# Substitutions in a nanobody directed at CpoB

The surface in question lay near the C-terminus of the cell division coordinator CpoB from Gammaproteobacteria. It was a patch of helices and adjoining loops, where aliphatic side chains and prolines sat among charged and polar groups.

Target sequence: MNPKHAAGLVLLLGLGWGLAGTAPAGQGDLEARVTKLEQRLDSGALIEMMNTLDALQREVRELRGEVEMQGHALEQLRKRQHDLYLDIDRRLQALEAARTLPTAPAATPANSTAAPAAGAPQAPGGTGGQGATPEAIRAAYEKALAILHDGRYAEAAQAFTDFLARYPRNPYSDNAQYWLGETWYVSRDYDRALAEFTKVVQDYPDSPKVPDALLKIGFVQYEKKQWDAARRTLEAVVGRYPGTTAARLAARRLDRMKREGH

Starting nanobody sequence: EVQLVESGGGVVQPGGSLRLSCAASGFTVRDANMYWYRQAAGIERELIARILILFPPKYVDSVKGRFTISRDNSENTMYLQMNSLRAEDTGLYYCAASVYSERSSSGIKYWGQGTLVTVSS

Backbone model:
Amino acid sequence: MNPKHAAGLVLLLGLGWGLAGTAPAGQGDLEARVTKLEQRLDSGALIEMMNTLDALQREVRELRGEVEMQGHALEQLRKRQHDLYLDIDRRLQALEAARTLPTAPAATPANSTAAPAAGAPQAPGGTGGQGATPEAIRAAYEKALAILHDGRYAEAAQAFTDFLARYPRNPYSDNAQYWLGETWYVSRDYDRALAEFTKVVQDYPDSPKVPDALLKIGFVQYEKKQWDAARRTLEAVVGRYPGTTAARLAARRLDRMKREGH
Amino acid sequence: EVQLVESGGGVVQPGGSLRLSCAASGFTVRDANMYWYRQAAGIERELIARILILFPPKYVDSVKGRFTISRDNSENTMYLQMNSLRAEDTGLYYCAASVYSERSSSGIKYWGQGTLVTVSS
């Protein structure tokens, strides 16, 4: 959503008439016409803002659905992790018992998933070592995100940078790193955007944000006119993350690049 | 089905070299984030080397300059070349890969069974 594009649309419609500068009844009629035009412009801007609000509300509902699905998936992974620990413990005990026998080759589970560090850092007792409580970490993250949503990009970039420095490994770290890259991207600071999106992929390679971060790396490379790098990155998104929104957007950008001769 | 099979472990003298292999099936190593882990006795499994798609390899400090991770896309195999081996390198070595699944927006990590490396005189 970009409210500044709506404001920019208003600028040229009112310039066609010179005013004589008089106060008589003709000036009153001109004032009424100007007021009516201003109301139409305000109504157009209001309608555009309402359409933008509706689009944002739809996006929020979609994101909430994704968060709920991710929450269920996380719970399933935690249960699988618990079941795997129990299975591994039973198999280790059996292997230890079998050590009094000549041989006992063990079978290994075909699917072993390492637990993500997706849970909040549990620093109970309010002392959390050098850190803050989970509530303080969440509040700092939400504050940075609110600054970004207000369109205050320089402040948002500083807030996310400070958040990542102060709380380097927390449940919001991958999201915060992604939003920092996005903040630089919308500010058209492509060098910084590239660096921060790259950290998402390198420092959080299992994060659900990785497909989006790779997509944004490809978009940054495109904006920097690094056509071969952009193509390689966008092709990797399509090949590695089929069926995702990131893959569809990557494919569309690749098609656009072909039409442009790149 | 996704499978990872390690090989190349064995007994070697200090200062020696070994090359571990991780043969992959069910996915293409070119398109996967791949990892080597090491588990010494009494210690949790630790990441020692990784190779992400589109990015150069990264290593923990204790193996930097001695170990080299690489892919062979024609053999669909990841390698760990281990040089200048030390007694503290003794342990069970696991390969792992993050393979994308439509059921997850992130990769599912798959593990091999491990290959034992013993460094002793």

The target's helices supplied Thr198, Val201, Gln202, Leu214 and much of the stretch from Arg232 to Arg240, while its loops supplied Pro205, Asp206 and Tyr241 through Thr244. Numbering is sequential along each chain and follows no antibody scheme. None of these nanobodies was made or assayed, so structures and outcomes alike are predictions. Each trial was built on the current lead, the best design up to that point, and compared with it.

## Trial 1: p.Asn33Tyr

The binder substitution p.Asn33Tyr was scored, and the predicted verdict was a loss. It replaced a small CDR1 amide with a bulky aromatic ring. Neither the starting design nor the variant could be placed reliably on CpoB, so no contact explained the result.

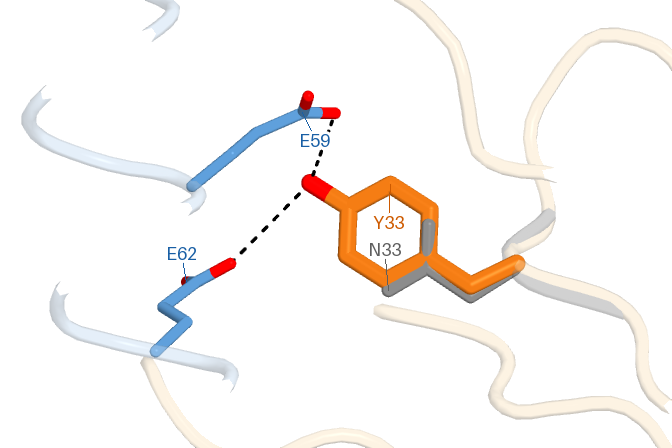
Binder p.Asn33Tyr, with the old side chain (gray) overlaid on the pose of the new one (orange), near target Glu59 and Glu62 (blue). Here and below, any dashes link polar atoms that lie close in one sampled model; only those that persist from model to model count as bonds in the text.

## Trial 2: p.Leu54Val

Per the model, p.Leu54Val probably lowered affinity for CpoB. Valine kept this CDR2 position hydrophobic but shortened it. Lost reach may have mattered, although both poses were too uncertain to show it.

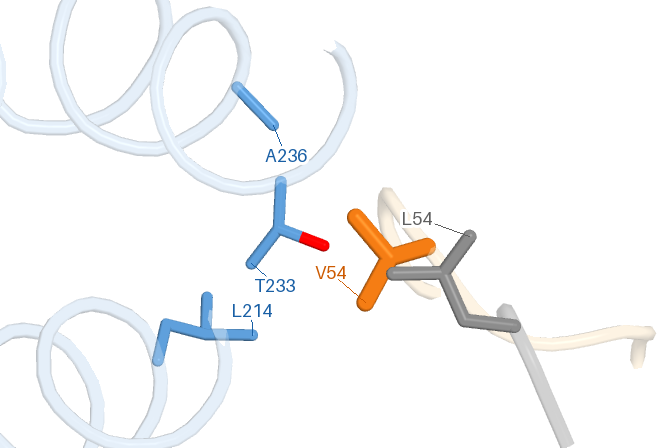
Binder p.Leu54Val with target Leu214, Thr233 and Ala236.

## Trial 3: p.Tyr100Asn

If p.Tyr100Asn were made, binding would be expected to suffer. CDR3 gave up a broad aromatic face for a short polar group. With no dependable pose, the cost could not be traced to a particular target residue.

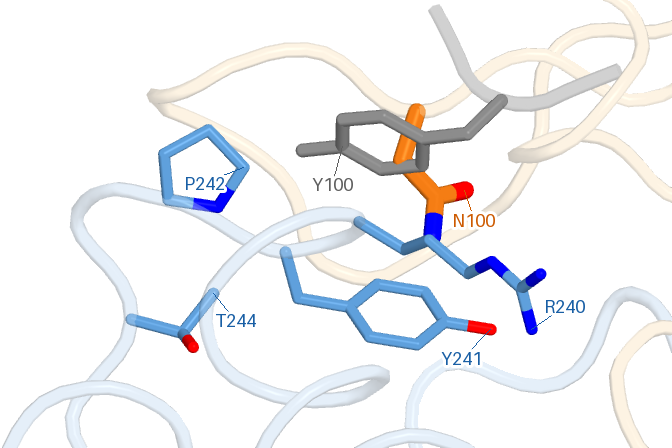
Binder p.Tyr100Asn with target Arg240, Tyr241, Pro242 and Thr244.

## Trial 4: p.Phe55Thr

For p.Phe55Thr, the computed verdict was a loss. Threonine offered much less nonpolar surface than the CDR2 phenylalanine it replaced. That was a plausible cause, but the binder's placement remained unresolved.

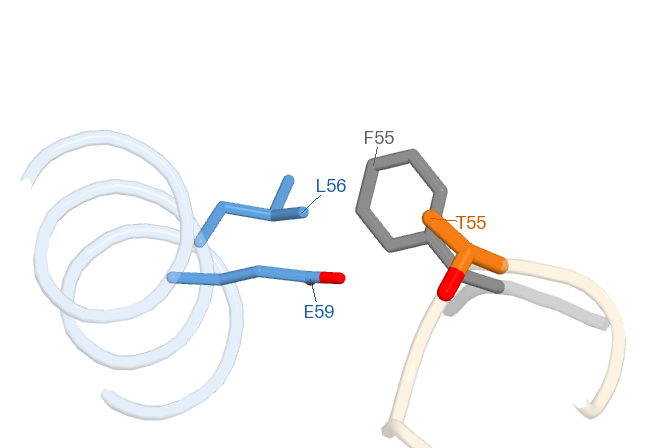
Binder p.Phe55Thr near target Leu56 and Glu59, with the old binder overlaid on the new pose.

## Trial 5: p.Arg50Gln and p.Tyr100Leu

The model suggested that p.Arg50Gln with p.Tyr100Leu reduced affinity. CDR2 lost a positive charge and CDR3 an aromatic ring. There were no trustworthy contacts to compare, and this trial alone could not separate the two effects.

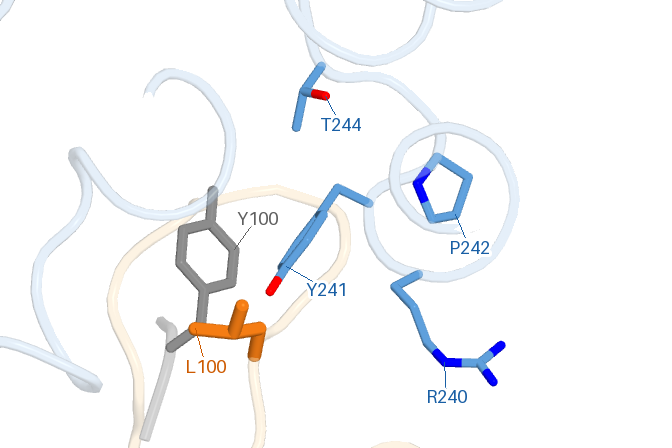
Binder p.Tyr100Leu with target Arg240, Tyr241, Pro242 and Thr244.

## Trial 6: p.Lys58Tyr and p.Tyr100Arg

Were p.Lys58Tyr and p.Tyr100Arg made together, predicted binding would be compromised. The pair traded a positive charge for a ring in CDR2 and did the reverse in CDR3. The pose stayed uncertain, and neither change could be blamed individually.

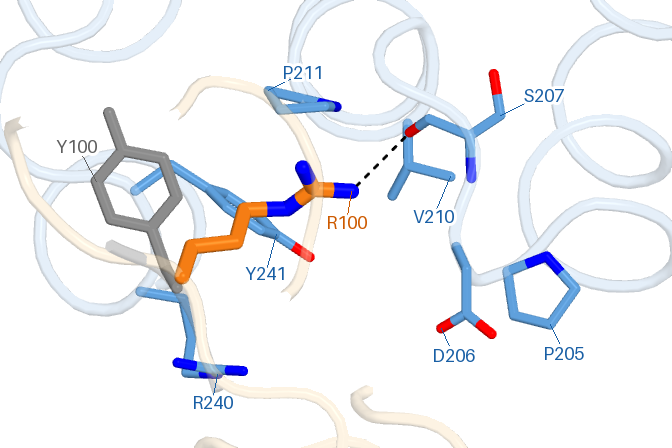
Binder p.Tyr100Arg near target Pro205, Asp206, Arg240 and Tyr241, with the old binder overlaid on the new pose.

## Trial 7: p.Tyr100Phe and p.Lys109Gly

Scoring p.Tyr100Phe with p.Lys109Gly returned a predicted loss. Binder position 100 kept its ring and shed only the hydroxyl, while glycine removed a charge and may have loosened CDR3. Either could have been responsible, and there was no reliable interface to consult.

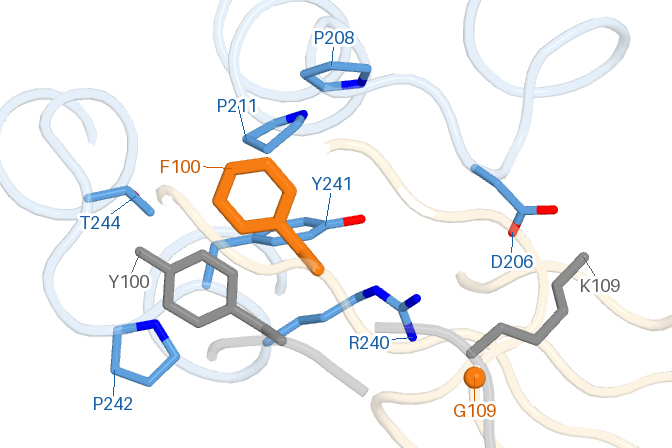
Binder p.Tyr100Phe and p.Lys109Gly with target residues including Asp206, Arg240, Tyr241 and Thr244.

## Trial 8: p.Tyr100Leu

According to the model, p.Tyr100Leu on its own probably weakened binding. The pose was again unsettled, but leucine evidently carried a cost without any change at binder Arg50. Since asparagine had also fared worse, the position seemed to prefer tyrosine's ring to a smaller side chain, whether polar or greasy. The starting design remained the current lead.

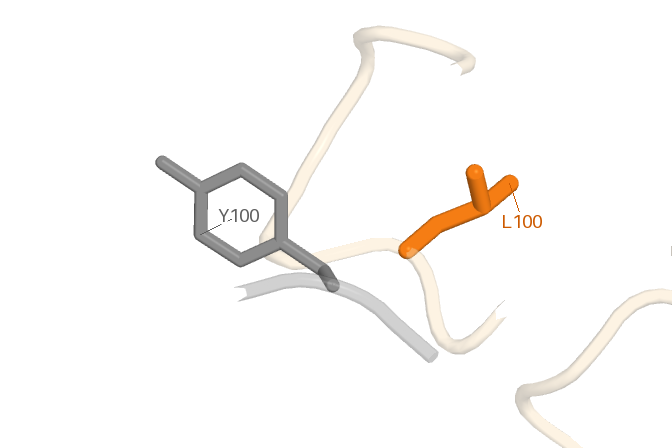
Binder p.Tyr100Leu, with the old binder overlaid on the new pose and no target residue near enough to draw.

## Trial 9: p.Gly107Thr

If p.Gly107Thr were made, binding would be expected to improve greatly. The nanobody now took up a well-defined pose, with Thr107 of CDR3 resting against target Asp206. Threonine restricts the backbone far more than glycine does, so it may have helped by ordering the loop as well as by adding a contact. This variant became the current lead.

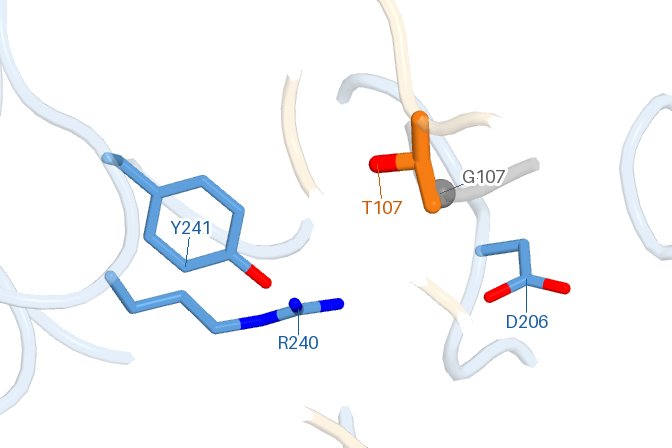
Binder p.Gly107Thr with target Asp206, Arg240 and Tyr241.

## Trial 10: p.Ile53Val and p.Glu102Arg

The pair p.Ile53Val and p.Glu102Arg was scored as a predicted gain. In CDR2, valine lay against target Arg240 as isoleucine had. In CDR3, glutamate had touched target Pro242 and Gly243, whereas arginine met only Pro242.

The charge reversal produced no salt bridge, and the contacts did not explain the gain or assign it to either substitution. Both were carried forward.

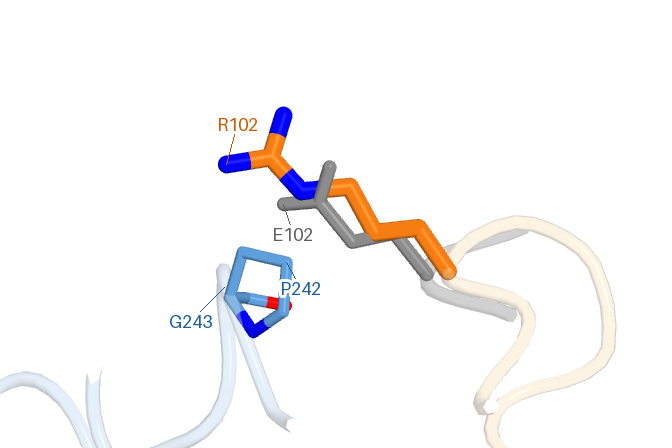
Binder p.Glu102Arg near target Pro242 and Gly243, with the old binder overlaid on the new pose.

## Trial 11: p.Arg102Met

Per the model, p.Arg102Met probably left affinity about where it was. The pose shifted, but methionine leaned on target Pro242 just as arginine had. This suggested that a long side chain against the proline ring served well enough without a positive charge. The current lead kept Arg102.

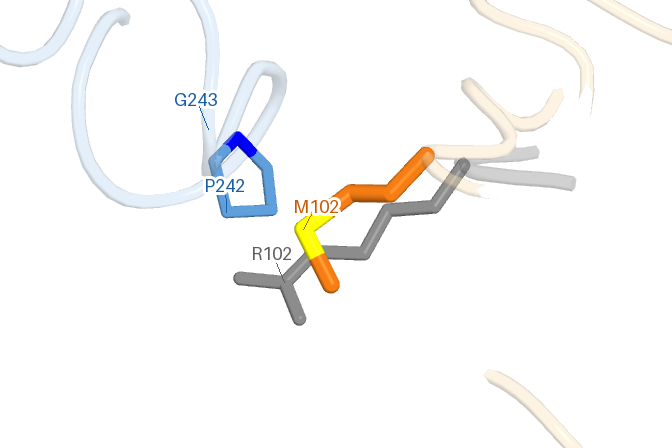
Binder p.Arg102Met with target Pro242 and Gly243.

## Trial 12: p.Ser105Glu and p.Thr107Met

With p.Ser105Glu and p.Thr107Met in CDR3, predicted binding would be severely compromised. Binder Ser105 had had no consistent partner. In the shifted pose, Glu105 lay against target Arg61 and formed a salt bridge with target Arg64, both far along the sequence from the main patch. Binder Ser101 and Ser104 gained hydrogen bonds to target Glu68, and Ser104 also met Arg64.

Met107 still touched target Asp206, but binder Asp31 lost its contact with target Gly239, and binder Ser98 lost its backbone hydrogen bond to target Arg240. The new contacts apparently did not make up for disturbing the main site. Neither substitution was tested alone, and neither was kept.

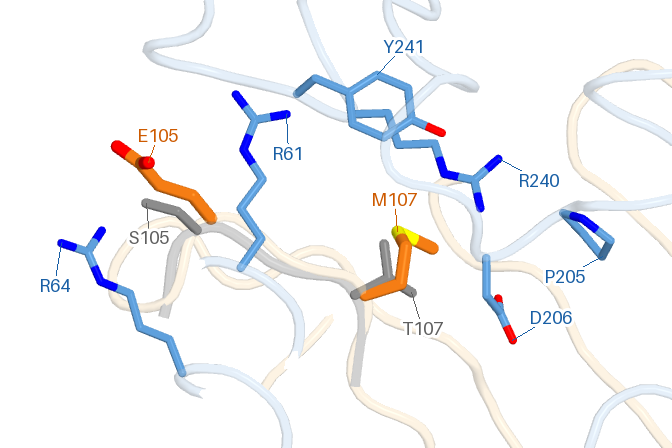
Binder p.Ser105Glu and p.Thr107Met near target Arg61, Arg64, Asp206 and Arg240, with the old binder overlaid on the new pose.

## Trial 13: p.Asp31Tyr

The computed verdict on p.Asp31Tyr was a gain. The CDR1 aspartate had sat against target Gly239 and Arg240, with a backbone hydrogen bond to the latter. Tyrosine preserved all of this and also reached target Ala236. Small residues such as alanine and glycine leave a flat stretch on a helix, which a ring probably covered better than a short carboxylate. Tyr31 joined the current lead.

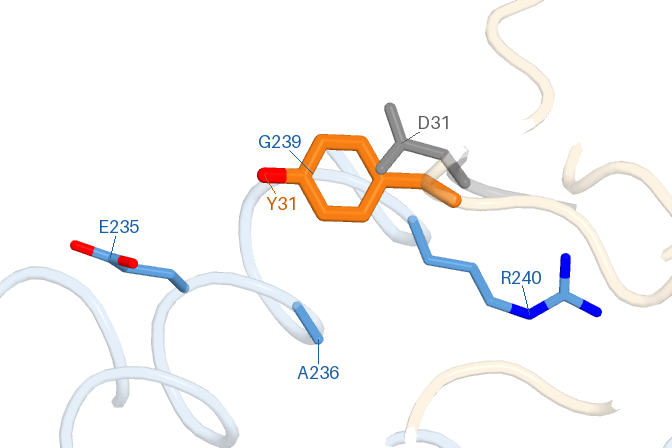
Binder p.Asp31Tyr with target Glu235, Ala236, Gly239 and Arg240.

## Trial 14: p.Leu52Gly and p.Thr107Ile

The model indicated that p.Leu52Gly with p.Thr107Ile sharply lowered affinity. In the current lead, Leu52 of CDR2 packed against target Gln202 and Pro205, while Thr107 by now only grazed target Asp206, Arg240 and Tyr241. The variant could no longer be placed reliably. Glycine removed the leucine's packing surface, and isoleucine put a nonpolar group where a hydroxyl had been. Either might have unseated the binder, and both were dropped.

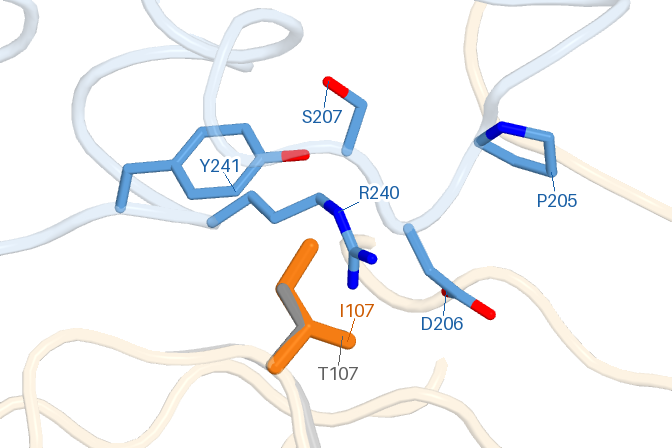
Binder p.Thr107Ile overlaid on the earlier design's pose, near target Pro205, Asp206, Arg240 and Tyr241.

## Trial 15: p.Asn33Asp and p.Thr107Lys

If p.Asn33Asp and p.Thr107Lys were made, binding would be expected to fall steeply. Binder Asn33 had only brushed target Pro205 and Arg240, and Thr107 had made the same light contacts as before. On paper the new charges could have paired with target Arg240 and Asp206, but no convincing pose emerged. Perhaps they were costly to strip of water, or the lysine was repelled by Arg240. The current lead stayed as it was.

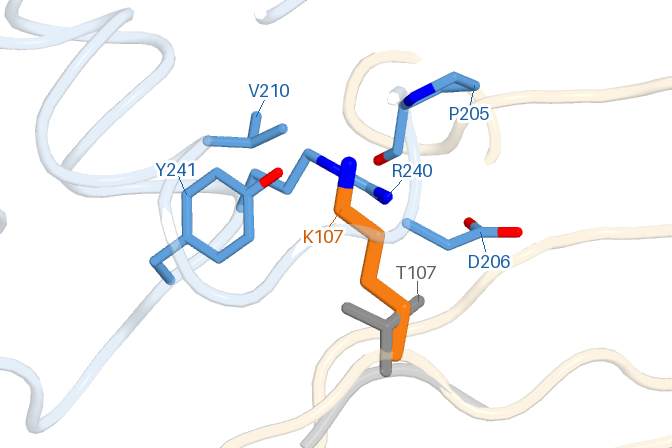
Binder p.Thr107Lys overlaid on the earlier design's pose, near target Pro205, Asp206, Arg240 and Tyr241.

## Trial 16: p.Ala32Val

Scoring p.Ala32Val gave a predicted loss. Both residues made only glancing contact with target Arg240, yet the pose moved. The branched side chain may have crowded CDR1 beside Tyr31, though the contacts themselves offered no explanation. Alanine was retained.

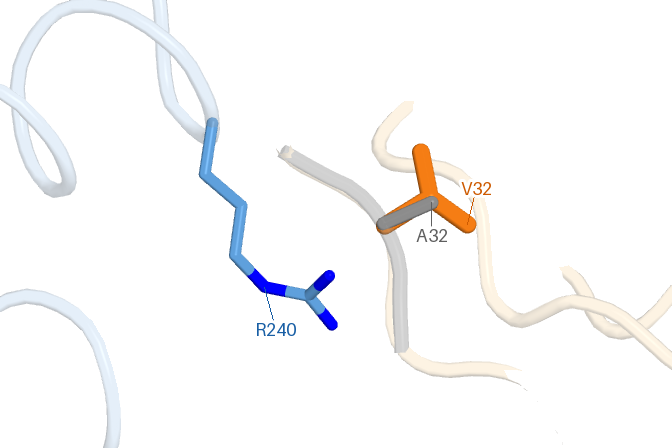
Binder p.Ala32Val with target Arg240.

## The design with p.Asp31Tyr, p.Ile53Val, p.Glu102Arg and p.Gly107Thr

The best design overall was the variant from trial 13. It ranked far above the start, and its interface was predicted with confidence.

Final nanobody sequence: EVQLVESGGGVVQPGGSLRLSCAASGFTVRYANMYWYRQAAGIERELIARILVLFPPKYVDSVKGRFTISRDNSENTMYLQMNSLRAEDTGLYYCAASVYSRRSSSTIKYWGQGTLVTVSS

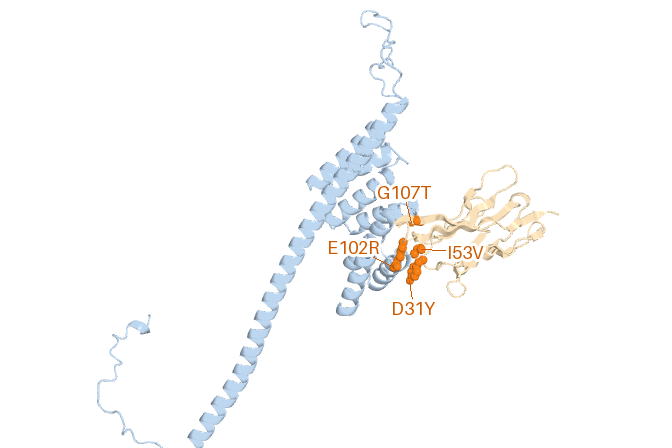
The whole final complex, with CpoB in pale blue, the nanobody in pale orange and the side chains that differ from the start as orange spheres.

## What the predictions favored against CpoB

The predictions favored aromatic and aliphatic side chains over the target's helices. Binder Tyr31 covered target Ala236, Gly239 and Arg240. From CDR2, Leu52 met target Gln202 and Pro205, Leu54 met Leu214, Arg232, Thr233 and Ala236, and Phe55 met Thr198, Val201 and Gln202. On the neighboring target loop, the preference was for binder Tyr100 against Tyr241 and Thr244, and for a long side chain at binder position 102, arginine or methionine, against Pro242.

Hydrogen bonds accompanied this packing. Binder Arg50 bonded to the backbone of target Gln202, binder Ser98 bonded to target Asp206, and both Ser98 and Tyr31 made backbone hydrogen bonds with target Arg240. Threonine was strongly favored over glycine at binder position 107 despite its light contact, possibly because it shaped CDR3.

The predictions argued against shrinking binder positions 54, 55 or 100, and against adding bulk at 32 or 33. Larger residues at 107 and glycine at 52 also looked risky, although they appeared only in paired substitutions. Nor did the predictions reward new contacts elsewhere on CpoB when these came at the expense of the hold on target Gly239 and Arg240.